Biochemist: The starting design is an 89-residue minibinder against a DUF5678 domain-containing protein from the TACK group.

Target sequence: MVGIVYQAPQISKEEYQKYRGKHVAIYKNKIIAEGNNSVEALKKALEKHPELKPEQIELYYIQIVDELIL

Starting binder: SLRRQMIQNALVALVYYMNTGGSADEIVSQLDRLLRVQTSARGREIIREIKRIVRKSPMSEKTIEIIRNLLKEAFPGEKDIVDDVFDNQ

The predicted pose of the binder on its target:
Amino acid sequence: MVGIVYQAPQISKEEYQKYRGKHVAIYKNKIIAEGNNSVEALKKALEKHPELKPEQIELYYIQIVDELIL
Amino acid sequence: SLRRQMIQNALVALVYYMNTGGSADEIVSQLDRLLRVQTSARGREIIREIKRIVRKSPMSEKTIEIIRNLLKEAFPGEKDIVDDVFDNQ
């Protein structure tokens, strides 16, 4: 099923450092809002962009890489 | 995983519409996203029952709790996601 496959957005090193441990709302491959959970991130995205609908926004958690074990 | 992410995204949108007065059609659209990732016949039947509830009942606190519990039965391997999304409203 080619058209259903979710693909994670490309995230730069700078974006990782800024958004690590946050939930992000993504529209057209651009982070447009963030929050401490996905509901907050979606809510903020729709407040900033009232023309969008929830199904147009991808929600993603930026997982923290555990660097303390290095 | 991609499957868990797709389930979470549909659930977040579902909860958004239930809490902001979304129409039955808007809510059902999110349930259809969940149907597309459901592989269990029992899970699909439960989601169809939720669609019937949404079309016949106002989104009262009691109705939302019934839907939450039904979603946990439809996605027994993802109960943590269901609870997380519903608890963070």
């Amino acid at each position: 099923m080619v058209g259903i496959v979710y693909q994670a957005p490309q995230i730069s090193k700078e974006e990782y450092q800024k958004y690590r441990g946050k939930h992000v709302a993504i529209y057209k491959n651009k982070i447009i809002a963030e929050g401490n959970n996905s509901v907050e991130a979606l809510k903020k995205a729709l407040e900033k962009h009232p023309e969008l609908k929830p199904e147009q926004i991808e929600l993603y958690y930026i997982q923290i890489v555990d660097e303390l074990i290095l | 995983s991609l499957r868990r992410q797709m389930i979470q995204n549909a659930l977040v949108a579902l909860v958004y519409y239930m809490n902001t007065g979304g129409s039955a059609d808007e809510i059902v659209s999110q349930l259809d996203r969940l149907l597309r990732v459901q592989t269990s016949a029992r899970g699909r039947e439960i989601i169809r029952e939720i669609k019937r509830i949404v079309r016949k009942s106002p989104m009262s606190e009691k109705t939302i709790e019934i839907i939450r519990n039904l979603l946990k039965e439809a996605f027994p391997g993802e109960k943590d996601i269901v609870d997380d999304v519903f608890d963070n409203q």

How does it sit?

Structural biologist: Binder helix 1 lies across target S38, V39, L42, L46 and P54 and the strand residues L59 and Y60, with helices 2 and 5 adding contacts. Structures and outcomes alike are computed, not measured, with each substitution's effect inferred from the modelled interface.

Biochemist: Binder A13 in helix 1 grazes target L42 and P54, and N88 in helix 5 rests on target N37. Would A13N with N88K change binding?

Structural biologist: Yes, it is predicted to weaken. The variant has no reliable placement, so contacts cannot say why.

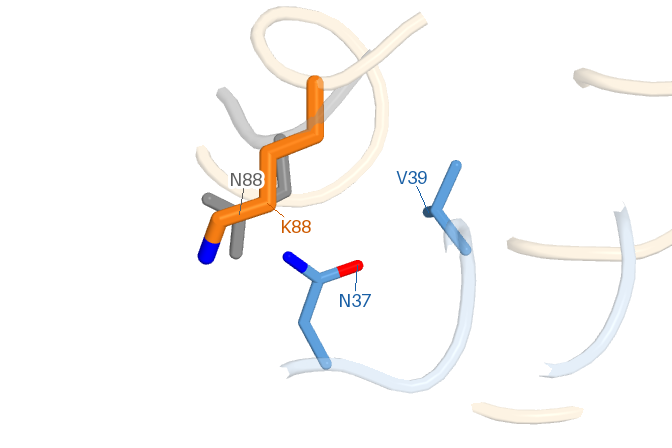
Binder N88K beside target N37 and V39, with the old side chain gray, the new one orange and target residues blue. Throughout, dashed lines are the polar contacts of just the one model drawn; the text follows the consensus of the predictions, so the two can differ.

Biochemist: In helix 1, L2 has no steady partner and N9 lies against target L59. Keep or cut L2W with N9I?

Structural biologist: Cut; predicted binding worsens, and the pose is uncertain. Position 9 may need its polar amide, but L2W could also be responsible.

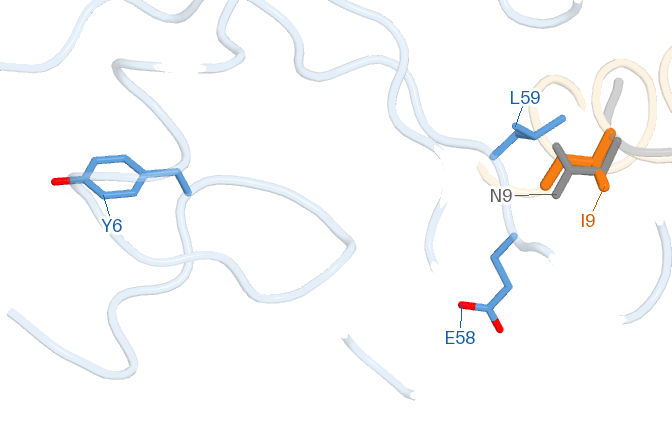
Binder N9I with target Y6, E58 and L59.

Biochemist: Q30 in helix 2 hydrogen-bonds to target E55, and N88 meets target N37. Does Q30H with N88Q strengthen binding?

Structural biologist: No, modelled binding weakens, with no dependable pose. Both replacements remain polar, so shape or reach may matter.

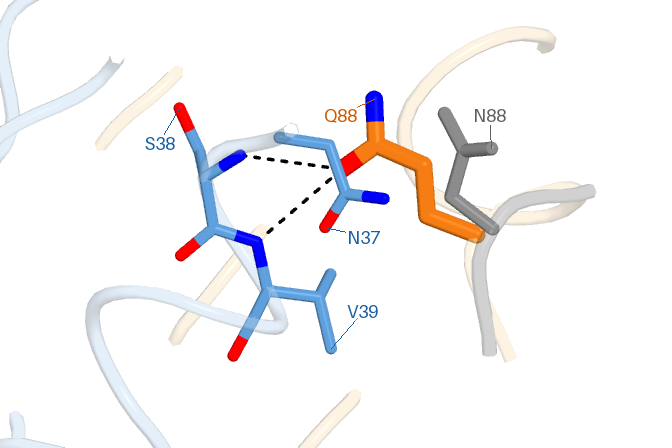
Binder N88Q with target N37, S38 and V39.

Biochemist: E26 in helix 2 skims target K53. What happens with E26I plus N88K, at the contact with target N37?

Structural biologist: Binding likely falls, and the placement is unclear. Both variants containing N88K lose ground, though neither isolates it.

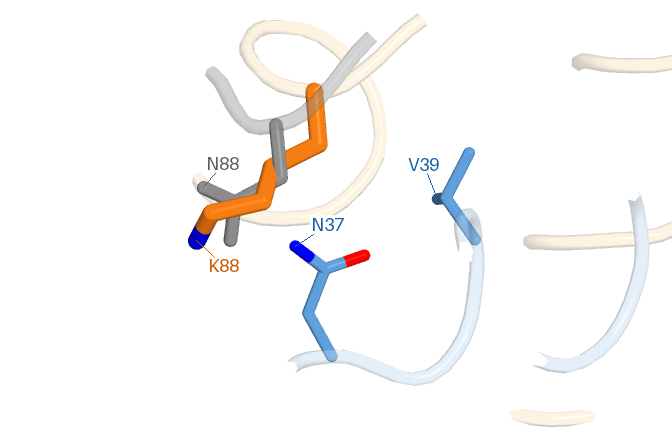
Binder N88K with target N37 and V39.

Biochemist: Q5 in helix 1 hydrogen-bonds to the target's L59 backbone and touches its Y60, while binder N9 also meets L59. Would Q5F with N9L bind differently?

Structural biologist: Yes, far more weakly in the prediction, with no trustworthy pose. Neither new side chain can hydrogen-bond to the strand, a plausible cost.

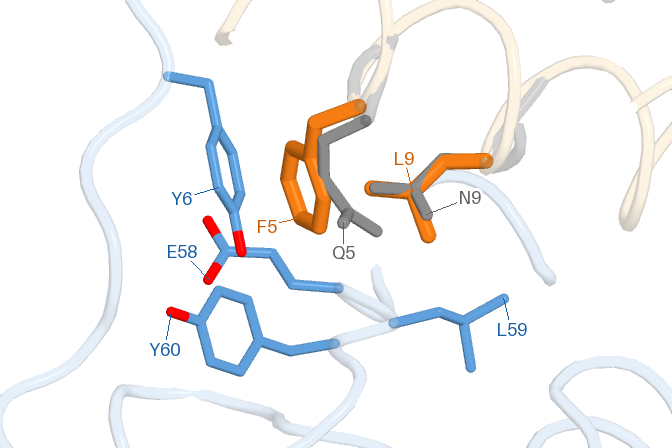
Binder Q5F and N9L laid onto the earlier design's pose, with target Y6, E58, L59 and Y60.

Biochemist: In helix 2, E26 and R33 only brush target K53 and E55, respectively. Your call on E26Y with R33K?

Structural biologist: Cut; expected binding worsens. No clear pose emerges, though losing a negative charge near target K53 might contribute.

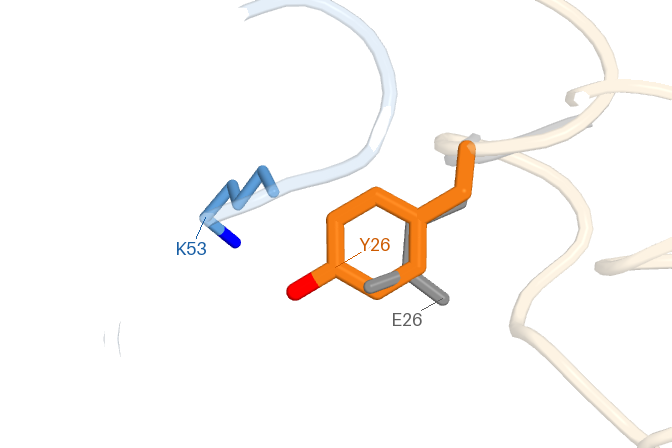
Binder E26Y laid onto the earlier design's pose, with target K53.

Biochemist: Back to Q5 and N9, against target L59 and Y60. Does Q5E with N9Y improve binding?

Structural biologist: No, computed binding weakens, leaving the pose unresolved. Glutamate cannot donate a hydrogen bond as glutamine can, and tyrosine may crowd the strand.

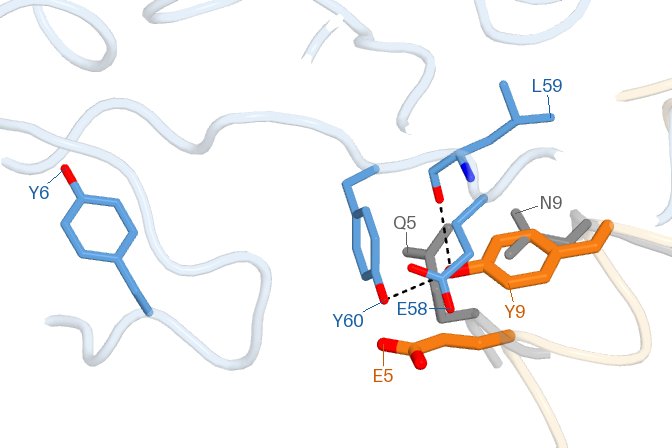
Binder N9Y and Q5E with target Y6, E58, L59 and Y60.

Biochemist: Q8 in helix 1 hydrogen-bonds to target S38, and A13 hardly reaches target L42 and P54. What happens with Q8N and A13V?

Structural biologist: Binding likely rises greatly, and this variant replaces the starting design as the incumbent. N8 keeps the bond to target S38, and V13 settles on target P54, perhaps filling space alanine leaves open. Binder Y17 and N88 gain packing on target E55 and V39, respectively, while Q5 loses its backbone bond. Neither substitution can take sole credit.

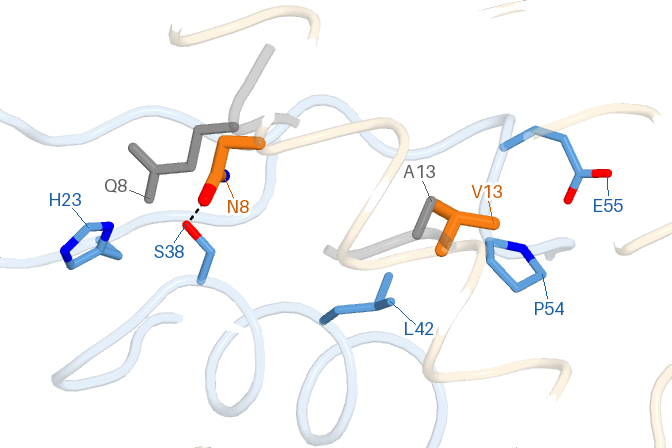
Binder A13V and Q8N with target H23, S38, L42, P54 and E55.

Biochemist: V12 in helix 1 nestles among target S38, V39, L42 and L59, and N88 contacts target N37 and V39. Would V12M with N88D bind differently from this incumbent?

Structural biologist: Yes, much more weakly, as modelled. Without a credible pose, I can only suggest that methionine fits poorly or aspartate's charge is unwelcome.

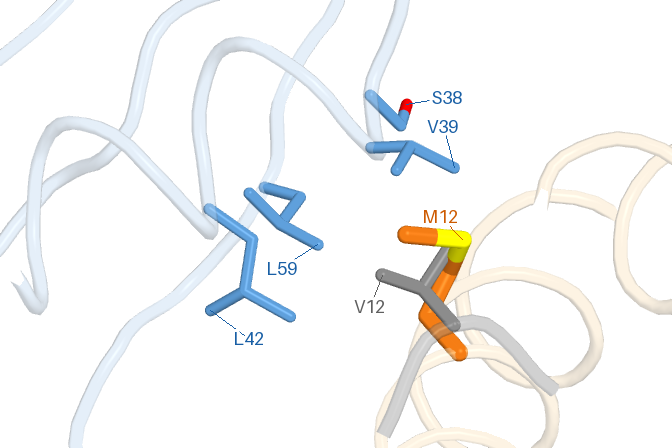
Binder V12M with target S38, V39, L42 and L59.

Biochemist: Keep or cut L2I with V12A, changing the unengaged L2 and that same nestled valine?

Structural biologist: Cut; predicted binding worsens sharply. I2 reaches target Y6, but A12 only grazes valine's former partners and N88 loses target V39. Alanine probably leaves the hydrophobic patch underfilled.

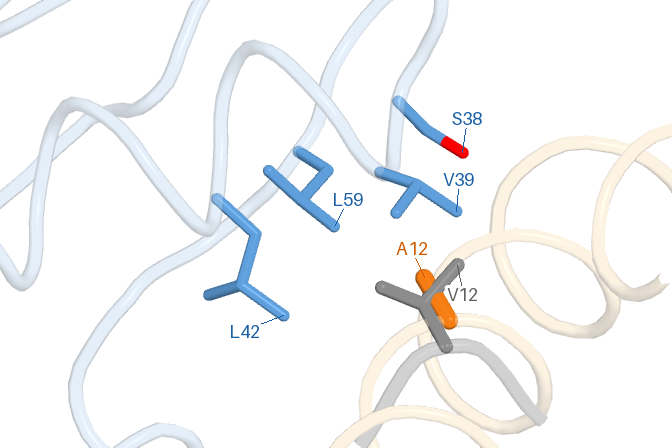
Binder V12A with target S38, V39, L42 and L59.

Biochemist: L2 lacks a steady contact, and N8 bonds to target S38. Does L2V with N8H bind more strongly?

Structural biologist: No, modelled binding is far weaker. H8 merely brushes target H23 and S38, and N88 loses target V39. Those losses may outweigh the gains: V2 meets target V5 and Y6, binder M6 meets Y6 too, and Q5 regains its backbone bond.

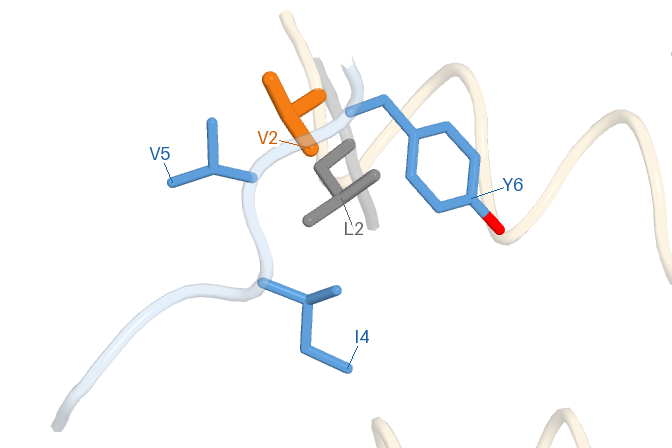
Binder L2V with target I4, V5 and Y6.

Biochemist: S1, at the binder's tip, has no stable partner, and Q30 now only skims target E55. What happens with S1D and Q30E?

Structural biologist: Binding likely drops. D1 stays unengaged, while E30 puts a negative charge near target E55, suggesting repulsion. Binder Y17 also loses its packing there.

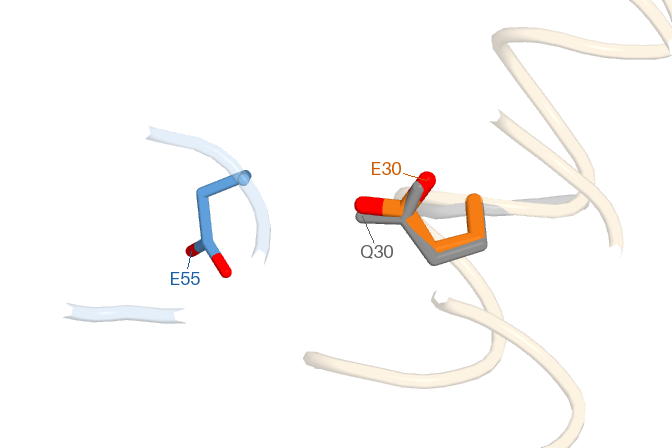
Binder Q30E with target E55.

Biochemist: Y17 in helix 1 lies on target P54 and E55, hydrogen-bonding to the latter, and the terminal Q89 grazes target V39 and K43. Would Y17I with Q89V make a difference?

Structural biologist: Yes, much weaker binding is predicted. I17 keeps only target P54, V89 meets target V39, and the pose shifts. Binder Q5 and M6 gain target Y61 and Y6, respectively, but V12 loses target L42 and N88 loses both partners. The tyrosine may help hold the binder in register.

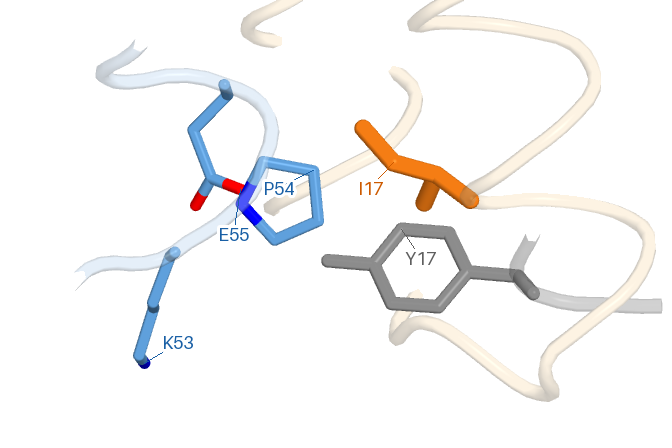
Binder Y17I with target K53, P54 and E55.

Biochemist: Your call on S1I with V12Y, at the free tip and the valine against target S38, V39, L42 and L59?

Structural biologist: Cut; computed binding falls steeply, with no reliable placement. Tyrosine is probably too bulky for valine's space.

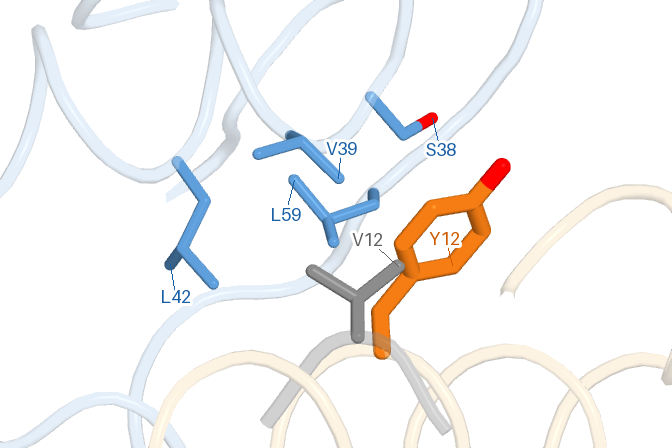
Binder V12Y with target S38, V39, L42 and L59.

Biochemist: Q5 rests on target Y60, and Y17 holds target P54 and E55. Does Q5G with Y17L tighten binding?

Structural biologist: No, it is expected to weaken greatly. Neither new residue keeps a steady contact. Leucine lacks tyrosine's reach and hydroxyl, and glycine may also loosen the helix.

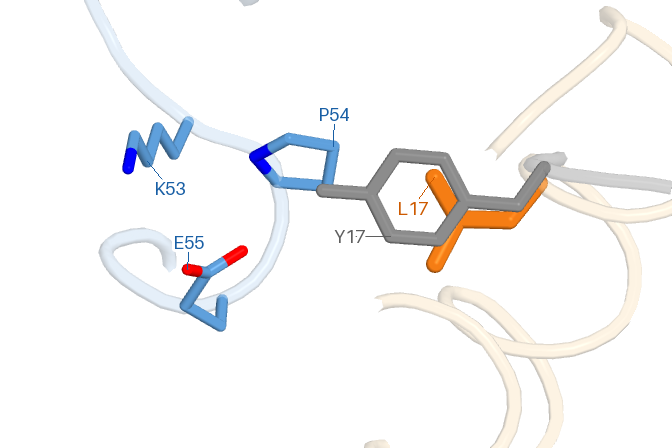
Binder Y17L with target K53, P54 and E55.

Biochemist: What happens with V12S and Y17F, changing the valine on the target's hydrophobic patch and the tyrosine bonded to target E55?

Structural biologist: Binding likely plunges, and the pose is uncertain. Serine offers less nonpolar surface and phenylalanine has no hydroxyl; either could matter.

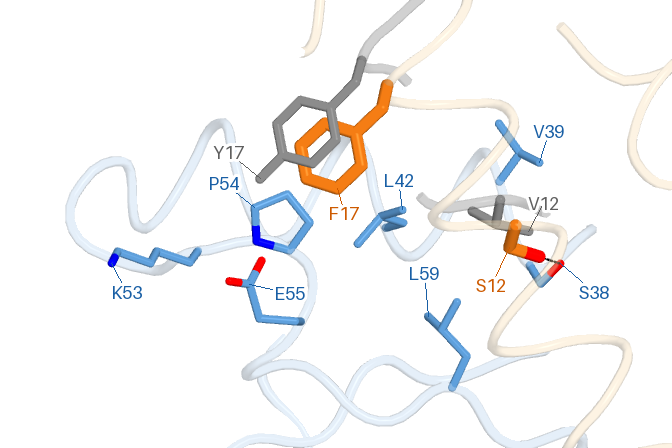
Binder V12S and Y17F with target S38, V39, L42, K53, P54, E55 and L59.

Biochemist: Q5 touches target Y60, while R36 in helix 2 has no steady partner. Would Q5N with R36E alter binding?

Structural biologist: Yes, it is predicted to strengthen, making this the incumbent. N5 keeps target Y60 and hydrogen-bonds to the target's L59 backbone, while V13 gains target E55. The shorter amide may suit the strand better. E36 makes no steady contact, though its charge could contribute.

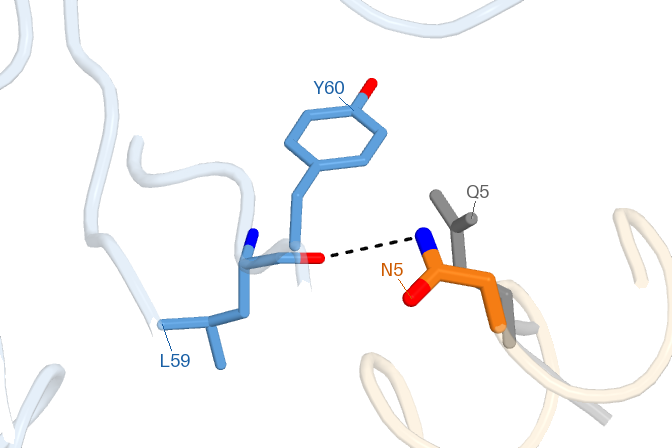
Binder Q5N with target L59 and Y60.

Biochemist: N9 now both touches target L59 and bonds to its backbone, and Y16 in helix 1 covers target L42, L46 and P54. Keep or cut N9R with Y16L?

Structural biologist: Cut; modelled binding is far worse. R9 bonds instead to the backbone of target E55 and I57 and leans on E55, while L16 retains only target P54. N5 loses its backbone bond and V13 loses target E55. The new bonds apparently cannot repay those losses.

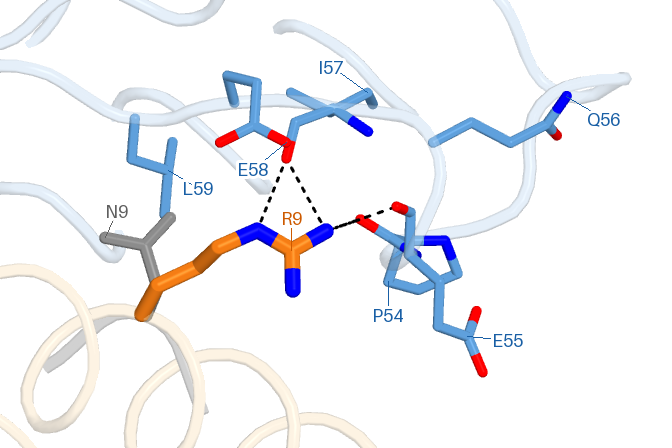
Binder N9R with target P54, E55, Q56, I57, E58 and L59.

Biochemist: Binder V54 in helix 3 and N69 in helix 4 have no steady target contacts. Does V54A with N69R strengthen binding?

Structural biologist: No, predicted binding roughly matches the incumbent, which stays. Neither replacement engages the target, which probably explains it.

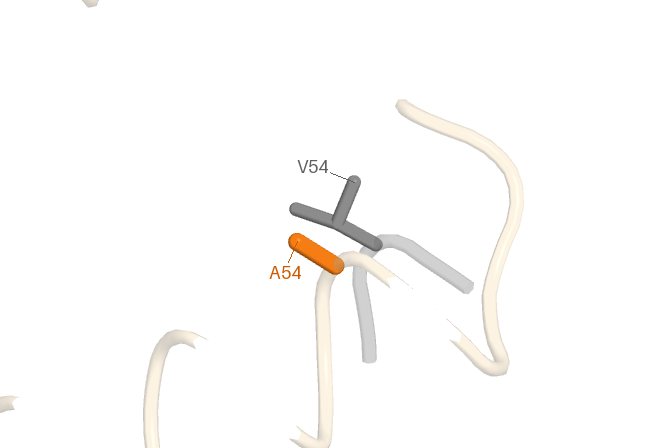
Binder V54A, with no target residue close enough to draw.

Biochemist: Which design comes out best overall?

Structural biologist: The one carrying Q5N, Q8N, A13V and R36E. Its interface is confidently modelled, and its predicted binding is far better than the starting design's.

Final binder: SLRRNMINNALVVLVYYMNTGGSADEIVSQLDRLLEVQTSARGREIIREIKRIVRKSPMSEKTIEIIRNLLKEAFPGEKDIVDDVFDNQ

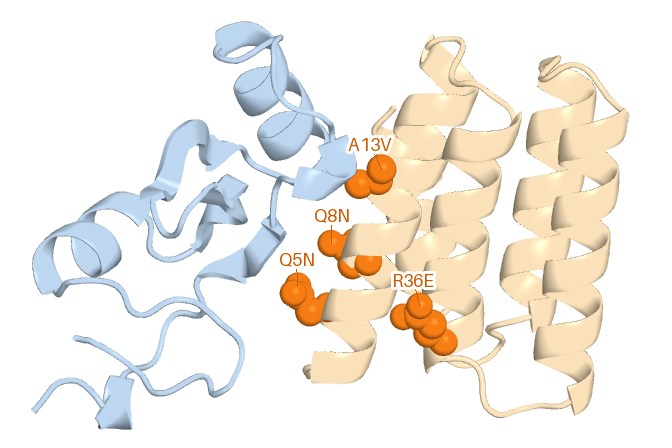
The final complex, with the target pale blue, the binder pale orange and side chains that differ from the start as orange spheres.

Biochemist: So what does this target want from a binder?

Structural biologist: The predictions favor an interface carried by helix 1, with compact hydrophobic residues in the middle: V12 against target S38, V39, L42 and L59, and V13 against target P54 and E55. Short amides supply hydrogen bonds, N5 and N9 to the target's L59 backbone and N8 to target S38. Tyrosines extend the surface, Y16 covering target L42, L46 and P54, and Y17 bonding to target E55. From helix 5, N88 rests on target N37 and V39.

They disfavor shrinking or enlarging V12, trading those tyrosines for aliphatic residues, replacing the amides with bulky or charged groups, and placing negative charge near target E55. Since the substitutions all come in pairs, each single-position preference remains an inference.